The starting design is a 113-residue nanobody modelled against a PH domain-containing protein from Pneumocystis, with all three CDR loops resting on a patch of strands and adjoining loops. Structures and binding effects alike are computed here, and experiments might tell a different story.

Target sequence: MKQTTLYDLNLRVLRMHYPSAISIIASSPYVVLYSFSESKKTWTKEHCEGTLFIFSTNKGYSYTILNRVSLESFSANLVCPDDLEYSDPYIIHKINNSIDKPIYLKKKTYVLDEIYGLWIWEAFDRQKISSVMINCAKRNVNT

Starting nanobody: EVQLVESGGGVVQPGGSLRLSCVASRIIVSDFPMAWYRQTPGNQRDWLATIAPFGDTRYADSVKGRFTVSRDNAKNTVYLQMNSLRPEDTALYYCRDEFRGYWGQGTLVTVSS

Co-folded model of the target and the binder:
Amino acid sequence: MKQTTLYDLNLRVLRMHYPSAISIIASSPYVVLYSFSESKKTWTKEHCEGTLFIFSTNKGYSYTILNRVSLESFSANLVCPDDLEYSDPYIIHKINNSIDKPIYLKKKTYVLDEIYGLWIWEAFDRQKISSVMINCAKRNVNT
Amino acid sequence: EVQLVESGGGVVQPGGSLRLSCVASRIIVSDFPMAWYRQTPGNQRDWLATIAPFGDTRYADSVKGRFTVSRDNAKNTVYLQMNSLRPEDTALYYCRDEFRGYWGQGTLVTVSS
């Protein structure tokens, strides 16, 4: 009897949400999404938390937070390394939807310029995940 | 602009218990990771415990099984329940907003016979 690996199971789950996913590059089990309001100068917790997957497609690299508190998940493309910054204990991702390739945002509110913060529960994952995201974004720029 | 005020410190004998409180203003404690740290003179602040927005908790090995972090969202307050206290637990105890990096001023705990 063939045993299904944890990787294979995770990829099946990911592909149910994102059929274009080819492979999982990295993951972290618990990530919380925040957004920054420049007008209010405040961070707001989004209703999105769960397993982070960084994954490849035939168009490049993306990440998602598969939301464990609702059916609405968050995803973004990794297209520009300068959009990403590790600021311990979180990763900042500035998304410019009007200038770069479209980013799939499964959110209740869509804006053209968004600043997101990803808080990663597993402290050991923080630098690894940020480095993987930046490297994935670099590969997109070099193609 | 975020303010964190610790209280509940004091003097206790070895084996005793204390409950620390951290009352927050201008931040919703249930939305952000909140943590407790402690510091002795001349040393770095040592992480003790974190409570995540989703309610899961994590502890440093030195305090596992003795300390419990919790919160009361209606009072916007984070707690540290400290049991089986030892002399080496003597320190200034801080509450921290782990996302924005804000610290409270601390509350002193002294464990001595």
């Amino acid at each position: 009897m063939k045993q299904t690996t944890l990787y294979d199971l995770n990829l099946r789950v990911l592909r149910m949400h994102y059929p274009s996913a080819i492979s999982i590059i990295a993951s972290s089990p618990y990530v919380v999404l925040y957004s920054f309001s420049e007008s209010k100068k405040t961070w707001t917790k989004e209703h999105c938390e769960g397993t982070l997957f960084i994954f490849s497609t035939n168009k490049g690299y993306s990440y998602t937070i598969l939301n464990r508190v609702s059916l609405e998940s968050f995803s973004a493309n990794l297209v520009c390394p300068d959009d990403l910054e590790y600021s311990d204990p979180y990763i900042i991702h500035k998304i410019n939807n009007s200038i770069d390739k479209p980013i799939y945002l499964k959110k209740k509110t869509y804006v053209l310029d968004e600043i997101y913060g990803l808080w990663i529960w597993e402290a050991f994952d923080r630098q690894k995940i940020s480095s993987v995201m930046i490297n994935c974004a670099k590969r997109n720029v070099n193609t | 602009e975020v303010q964190l005020v610790e209280s509940g410190g004091g003097v206790v004998q070895p084996g005793g218990s204390l409950r620390l409180s951290c009352v927050a203003s201008r931040i919703i404690v249930s939305d952000f990771p909140m943590a407790w740290y402690r510091q002795t003179p001349g040393n770095q602040r040592d992480w003790l415990a974190t409570i995540a927005p989703f309610g899961d908790t994590r502890y440093a090995d030195s305090v596992k099984g003795r300390f419990t972090v919790s919160r009361d969202n209606a009072k916007n307050t984070v707690y540290l329940q400290m049991n089986s206290l030892r002399p080496e637990d003597t320190a200034l105890y801080y509450c921290r907003d782990e996302f924005r990096g804000y610290w409270g001023q601390g509350t002193l705990v002294t464990v001595s016979s």

Residues are numbered sequentially along each chain, not by an antibody scheme. The nanobody's CDR1 (Asp31 to Pro33) and CDR3 (Phe99, Arg100) cover the target's Tyr34, Trp43, Lys45, Tyr90 and Trp119. CDR2 (Thr50 to Arg58) gathers around target Trp121 and reaches target Tyr30, Glu49, Arg68 and Glu122. Each step mutates the current lead, initially this design, and is compared with it.

The first step is T50S+R58Q+F99W. Thr50 and Arg58 lean on target Trp121, with Arg58 also hydrogen-bonding to its backbone and forming a salt bridge with Glu122. Phe99 sits among target Tyr34, Trp43, Tyr90 and Trp119. The variant ranks far worse and cannot be placed reliably on the target. Losing the charge pair or crowding the aromatic cluster could be responsible.

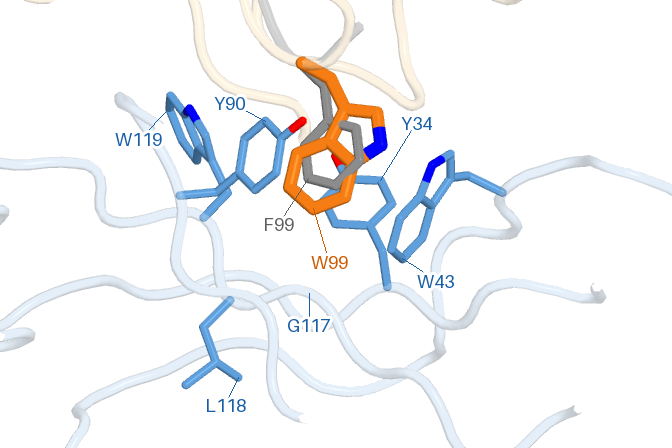
F99W among target Tyr34, Trp43, Tyr90 and Trp119, with the old side chain gray, the new one orange and the target blue. Dashes in these pictures mark polar contacts in a single prediction; a bond that most other predictions lack is treated as absent in the text.

Next comes P33A+P53A+F54W. The prolines touch target Trp119 and Lys45 respectively, while Phe54 lies against target Tyr30, Glu49, Arg68 and Trp121. Predicted binding is sharply reduced, with no dependable pose. Removing prolines may loosen the loops, and tryptophan may be too bulky at 54.

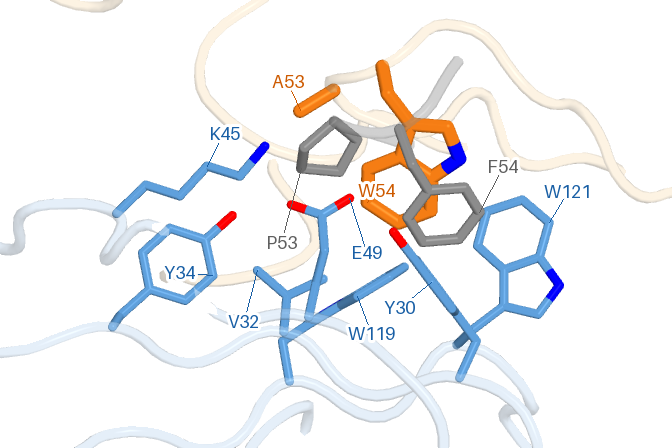
F54W and P53A near target Tyr30, Lys45, Glu49 and Trp121.

F32W+T57V+F99Y alters Phe32, which contacts target Tyr34 and Trp43, along with its partner Phe99 and Thr57, which only grazes target Trp121. It underperforms badly in silico, and its placement is uncertain. The aromatic cluster may lack room for a larger ring or an extra hydroxyl.

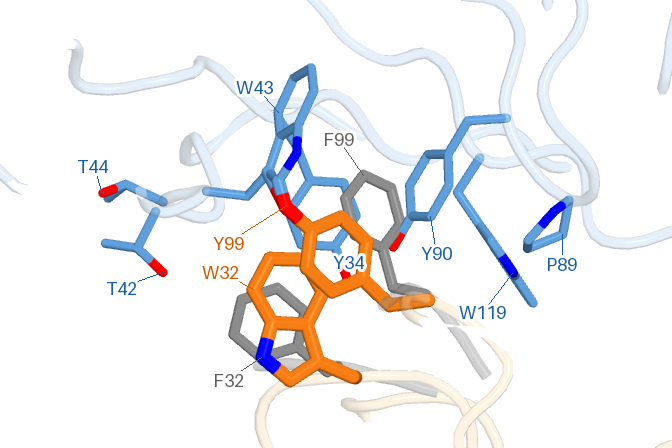
F99Y and F32W beside target Tyr34, Trp43, Tyr90 and Trp119.

In D31E+D56P+R58L, the outgoing Asp31 touches target Lys45 and hydrogen-bonds through its backbone to target Tyr34. Asp56 brushes target Trp121, and Arg58 pairs with target Glu122. This ranks much lower, without a trustworthy pose. Leucine cannot keep the salt bridge, and proline may distort CDR2.

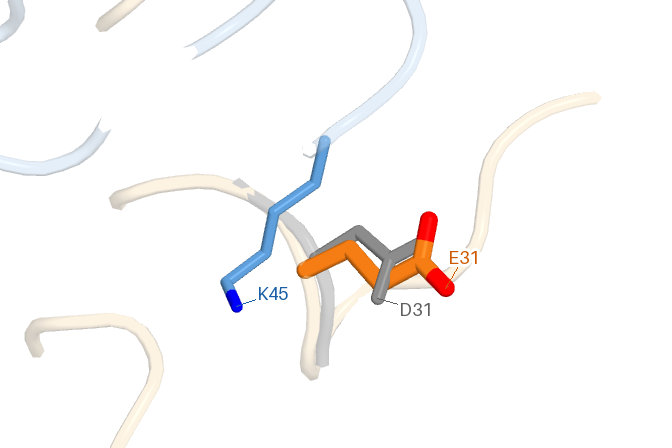
D31E next to target Lys45.

D31E+F32L+T57I changes Asp31 by target Lys45, Phe32 against target Tyr34 and Trp43, and the peripheral Thr57. The result ranks far worse, and no binding mode is settled. Leucine lacks the flat face that suits aromatic neighbours, a plausible but unisolated cause.

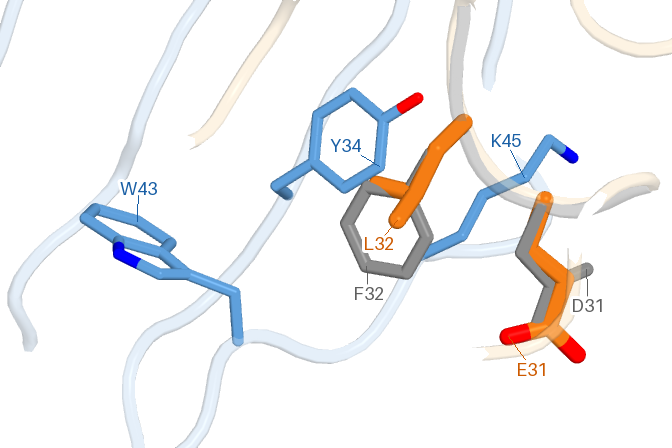
D31E and F32L, laid onto the earlier design's pose, with target Tyr34, Trp43 and Lys45.

D31G+F32V+F99P replaces Asp31 and both phenylalanines that meet target Tyr34 and Trp43. Predicted binding is greatly reduced, and the complex is poorly defined. Valine and proline probably leave much of the aromatic surface uncovered.

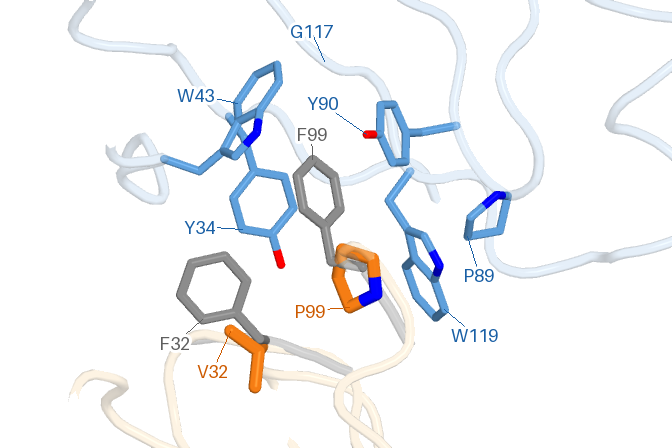
F99P and F32V, laid onto the earlier design's pose, with target Tyr34, Trp43, Tyr90 and Trp119.

With T50M+F54G+R100K, the affected contacts are Thr50 on target Trp121, Phe54 around target Tyr30 and Glu49, and Arg100 on target Trp43. The variant ranks better and becomes the current lead. Met50 reaches both Trp119 and Trp121, and the Gly54 backbone hydrogen-bonds to Tyr30 and Glu49, while Lys100 has no stable contact. Elsewhere, Pro53 meets target Val32 and Asp56 forms a salt bridge with target Arg68, though Arg58 loses its hydrogen bond to Trp121. Shedding the ring at 54 may let CDR2 settle closer, but the mutations share the credit.

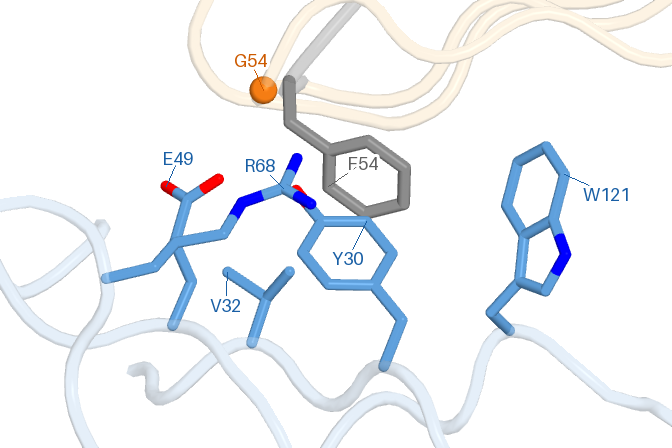
F54G beside target Tyr30, Val32, Glu49, Arg68 and Trp121.

F32Y+G54Q+E98D follows. In this lead Phe32 contacts target Tyr34, Gly54 makes its new backbone bonds, and Glu98 skims target Pro89 and Trp119. The design ranks far lower and has no reliable placement. A side chain at 54 could obstruct the close approach, although the added hydroxyl at 32 is also a suspect.

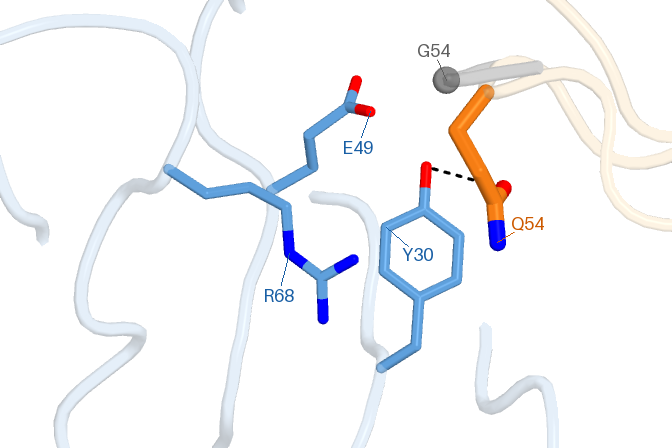
G54Q near target Tyr30, Glu49 and Arg68.

M50I+T57S+R58K changes Met50, which spans target Trp119 and Trp121, Thr57 at the edge of Trp121, and Arg58, which touches Trp121 and pairs with target Glu122. It outperforms the current lead in silico and takes its place. Ile50 keeps both tryptophan contacts, and Ser57 stays marginal. Lys58 retains its predecessor's contacts and restores the hydrogen bond to the Trp121 backbone. That bond, or isoleucine's more rigid hydrophobic shape, may explain the gain.

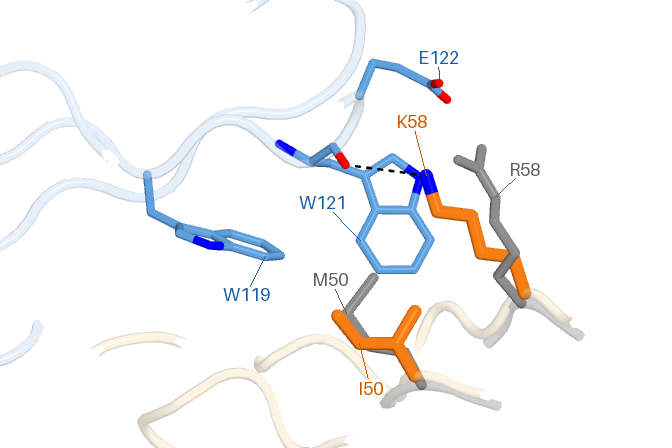
R58K and M50I with target Trp119, Trp121 and Glu122.

I50M+G54W+F99K involves Ile50 on the target's Trp119 and Trp121, Gly54 at target Tyr30 and Glu49, and Phe99 in the aromatic cluster. Predicted binding is strongly reduced, and the pose is unresolved. Methionine served in an earlier lead, so bulk at 54 or a charge among the rings seems the likelier cause.

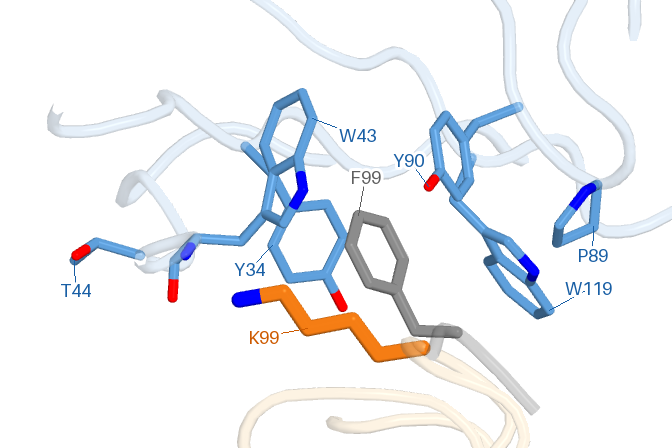
F99K, laid onto the earlier design's pose, among target Tyr34, Trp43, Tyr90 and Trp119.

I50T+K58E+K100R replaces the same Ile50, the Lys58 that bonds to target Trp121 and Glu122, and Lys100, which has no lasting partner. This one ranks worse. Thr50 loses Trp119, Glu58 keeps only its packing against Trp121, and Arg100 gains nothing. Less hydrophobic cover and an acid facing Glu122 probably both cost something.

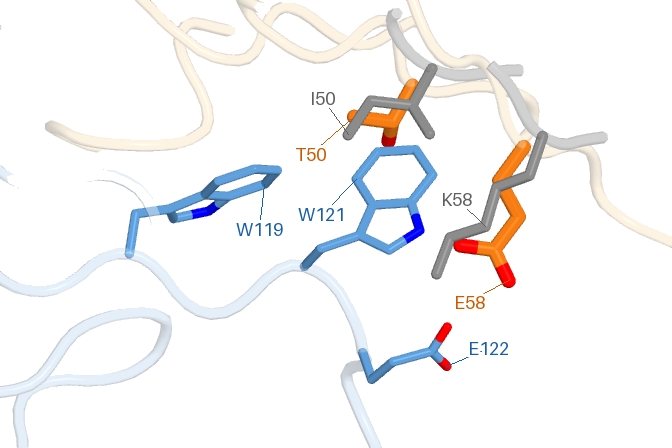
K58E and I50T with target Trp119, Trp121 and Glu122.

P33N+I50L+F99K mutates Pro33, Ile50 and Phe99, all in contact with target Trp119. It underperforms by a wide margin in silico, with no credible pose. Polar and charged side chains are likely poor partners for this ring surface, and leucine's own effect cannot be separated from theirs.

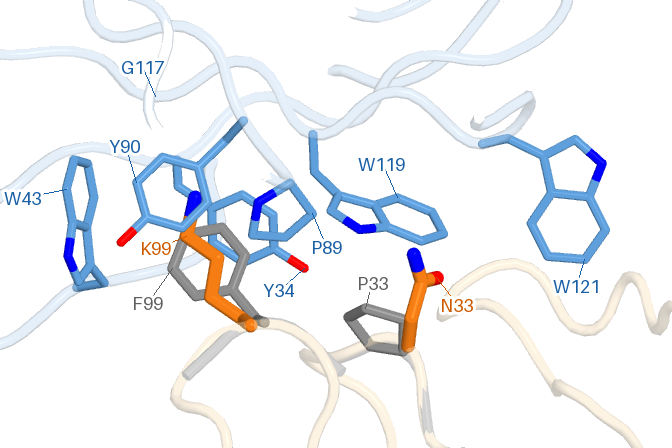
F99K and P33N, laid onto the earlier design's pose, near target Tyr34, Trp43, Tyr90 and Trp119.

In D56Y+S57T, Asp56 starts out paired with target Arg68 and resting on target Trp121, which Ser57 scarcely reaches. Predicted binding is improved, making this the current lead. Tyr56 lies against target Tyr30 and Trp121 and hydrogen-bonds to Arg68, while Thr57 remains peripheral. Lys100 now touches target Trp43, and Ala52 loses a contact with Tyr30. Tyrosine is the probable contributor, since it adds ring packing while still offering Arg68 a polar partner.

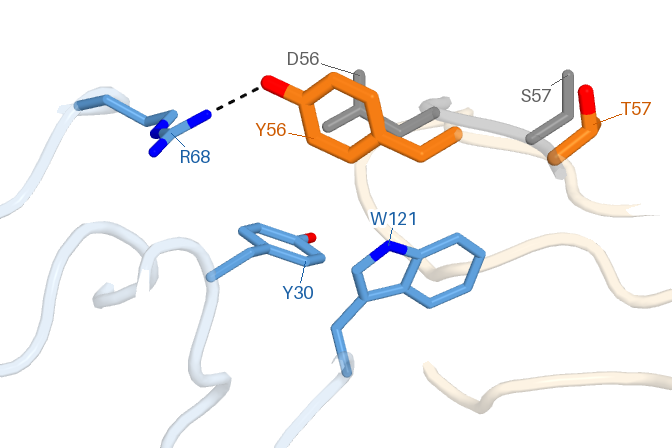
D56Y and S57T beside target Tyr30, Arg68 and Trp121.

Then comes I50Q+G54S+K58D. In this lead's model, Ile50 and Lys58 simply rest on target Trp121, and Gly54 bonds to target Tyr30. The variant ranks far worse. Gln50 and Asp58 still touch Trp121, and Ser54 keeps the backbone bond while adding contact with Tyr30, so the contacts do not explain the drop. Polarity at 50, an acid near target Glu122 or the loss of glycine's backbone freedom might.

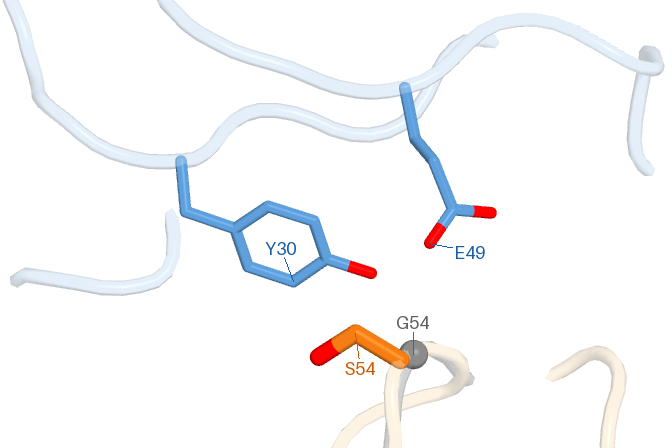
G54S near target Tyr30 and Glu49.

F32W+P33R+Y56K changes Phe32 at target Tyr34 and Trp43, Pro33 at target Trp119, and Tyr56 between target Tyr30, Arg68 and Trp121. It ranks much lower and cannot be positioned with confidence. The larger CDR1 residues may crowd the interface, and lysine would bring a like charge toward Arg68.

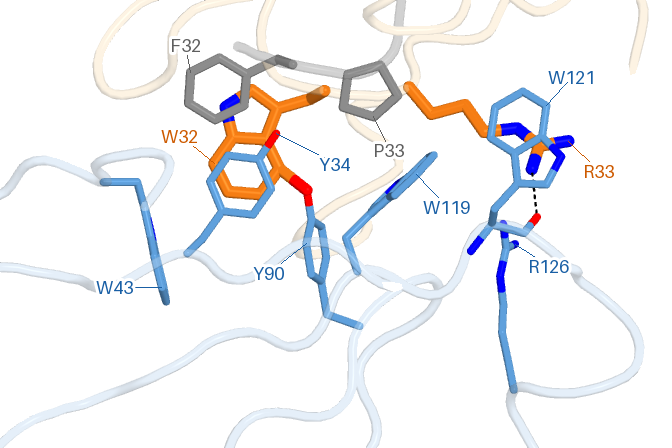
F32W and P33R near target Tyr34, Trp43, Trp119 and Trp121.

F32L+Y56P exchanges the rings that meet target Tyr34 and Trp43 on one side, and target Tyr30, Arg68 and Trp121 on the other. Predicted binding is heavily reduced. Leu32 keeps Tyr34 but loses Trp43, and Pro56 keeps the ring contacts but loses the Arg68 bond. These losses apparently outweigh a regained backbone bond from Gly54 to target Glu49.

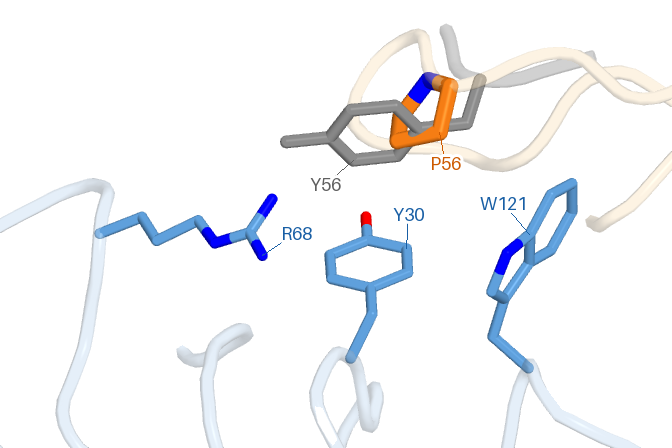
Y56P beside target Tyr30, Arg68 and Trp121.

D31P+A52T+Y56W alters Asp31, with its backbone bond to target Tyr34, Ala52, tucked against target Trp119 and Trp121, and Tyr56, bonded to target Arg68. The design ranks far worse, leaving the pose in doubt. Proline restricts the backbone, threonine may overfill a small space, and tryptophan lacks tyrosine's hydroxyl, so any of them could be responsible.

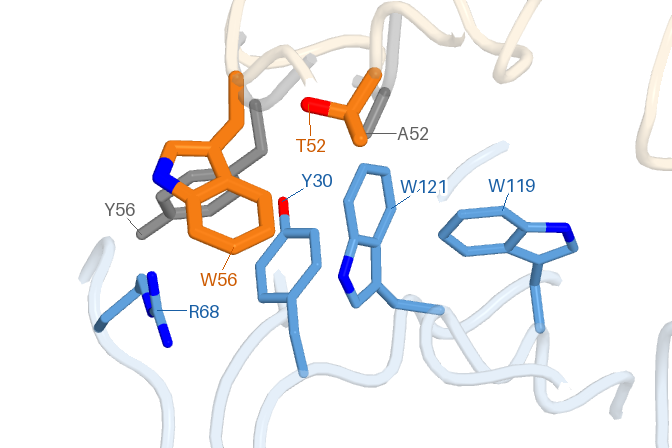
A52T and Y56W with target Tyr30, Arg68, Trp119 and Trp121.

T57S+E98K concerns fringe positions, with Thr57 just reaching target Trp121 and Glu98 grazing target Pro89 and Trp119. It ranks lower. Both new residues stay marginal. Lys100 loses target Trp43, while Ala52 regains target Tyr30 and Gly54 regains target Glu49, a mixed pattern that offers no clear explanation.

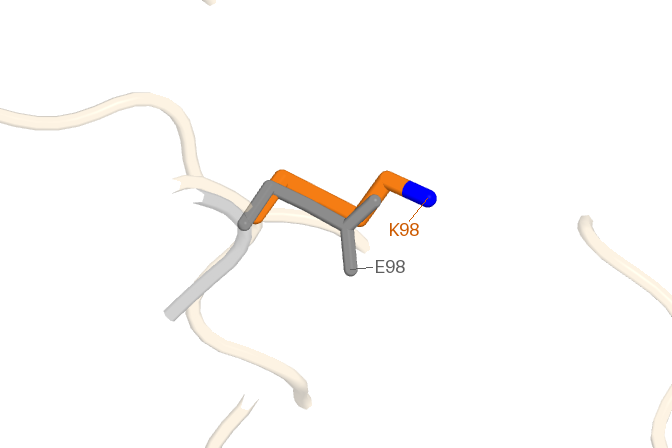
E98K, with no target residue close enough to be drawn.

The best design overall is the lead produced by D56Y+S57T. It carries T50I+F54G+D56Y+R58K+R100K relative to the start, ranks far better than that design, and has a confidently predicted interface.

Final nanobody: EVQLVESGGGVVQPGGSLRLSCVASRIIVSDFPMAWYRQTPGNQRDWLAIIAPGGYTKYADSVKGRFTVSRDNAKNTVYLQMNSLRPEDTALYYCRDEFKGYWGQGTLVTVSS

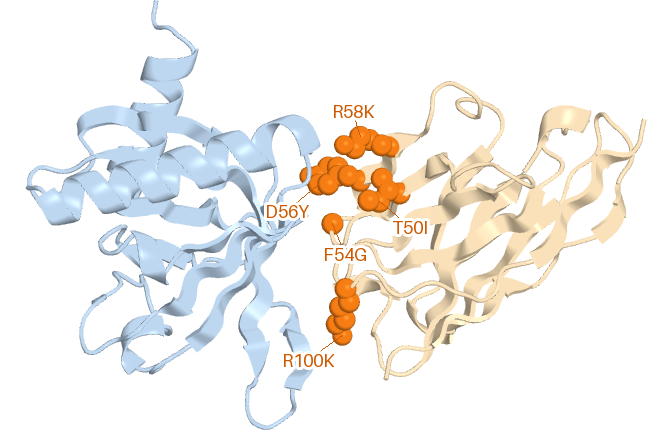
The whole final complex, with the target pale blue, the binder pale orange and side chains that differ from the start as orange spheres.

The predictions favor a binder that covers this target's exposed aromatic rings closely, although no mutation was tried alone. Phenylalanines at binder positions 32 and 99 serve the cluster of target Tyr34, Trp43, Tyr90 and Trp119, supported by Asp31, Pro33 and Pro53. Every variant that changed one of these ranked far lower. Around target Trp121, the models prefer a hydrophobic residue such as isoleucine at 50, a small alanine at 52 and a positive charge at 58, though the salt bridge to target Glu122 is absent from the final model. They favor glycine at 54, whose backbone bonds to target Tyr30, and tyrosine at 56, which combines ring packing with a hydrogen bond to target Arg68. Positions 57 and 100 appear more tolerant. The changes to avoid, by these predictions, are replacing either phenylalanine, adding a side chain at 54, making 50 polar, and placing an acid at 58.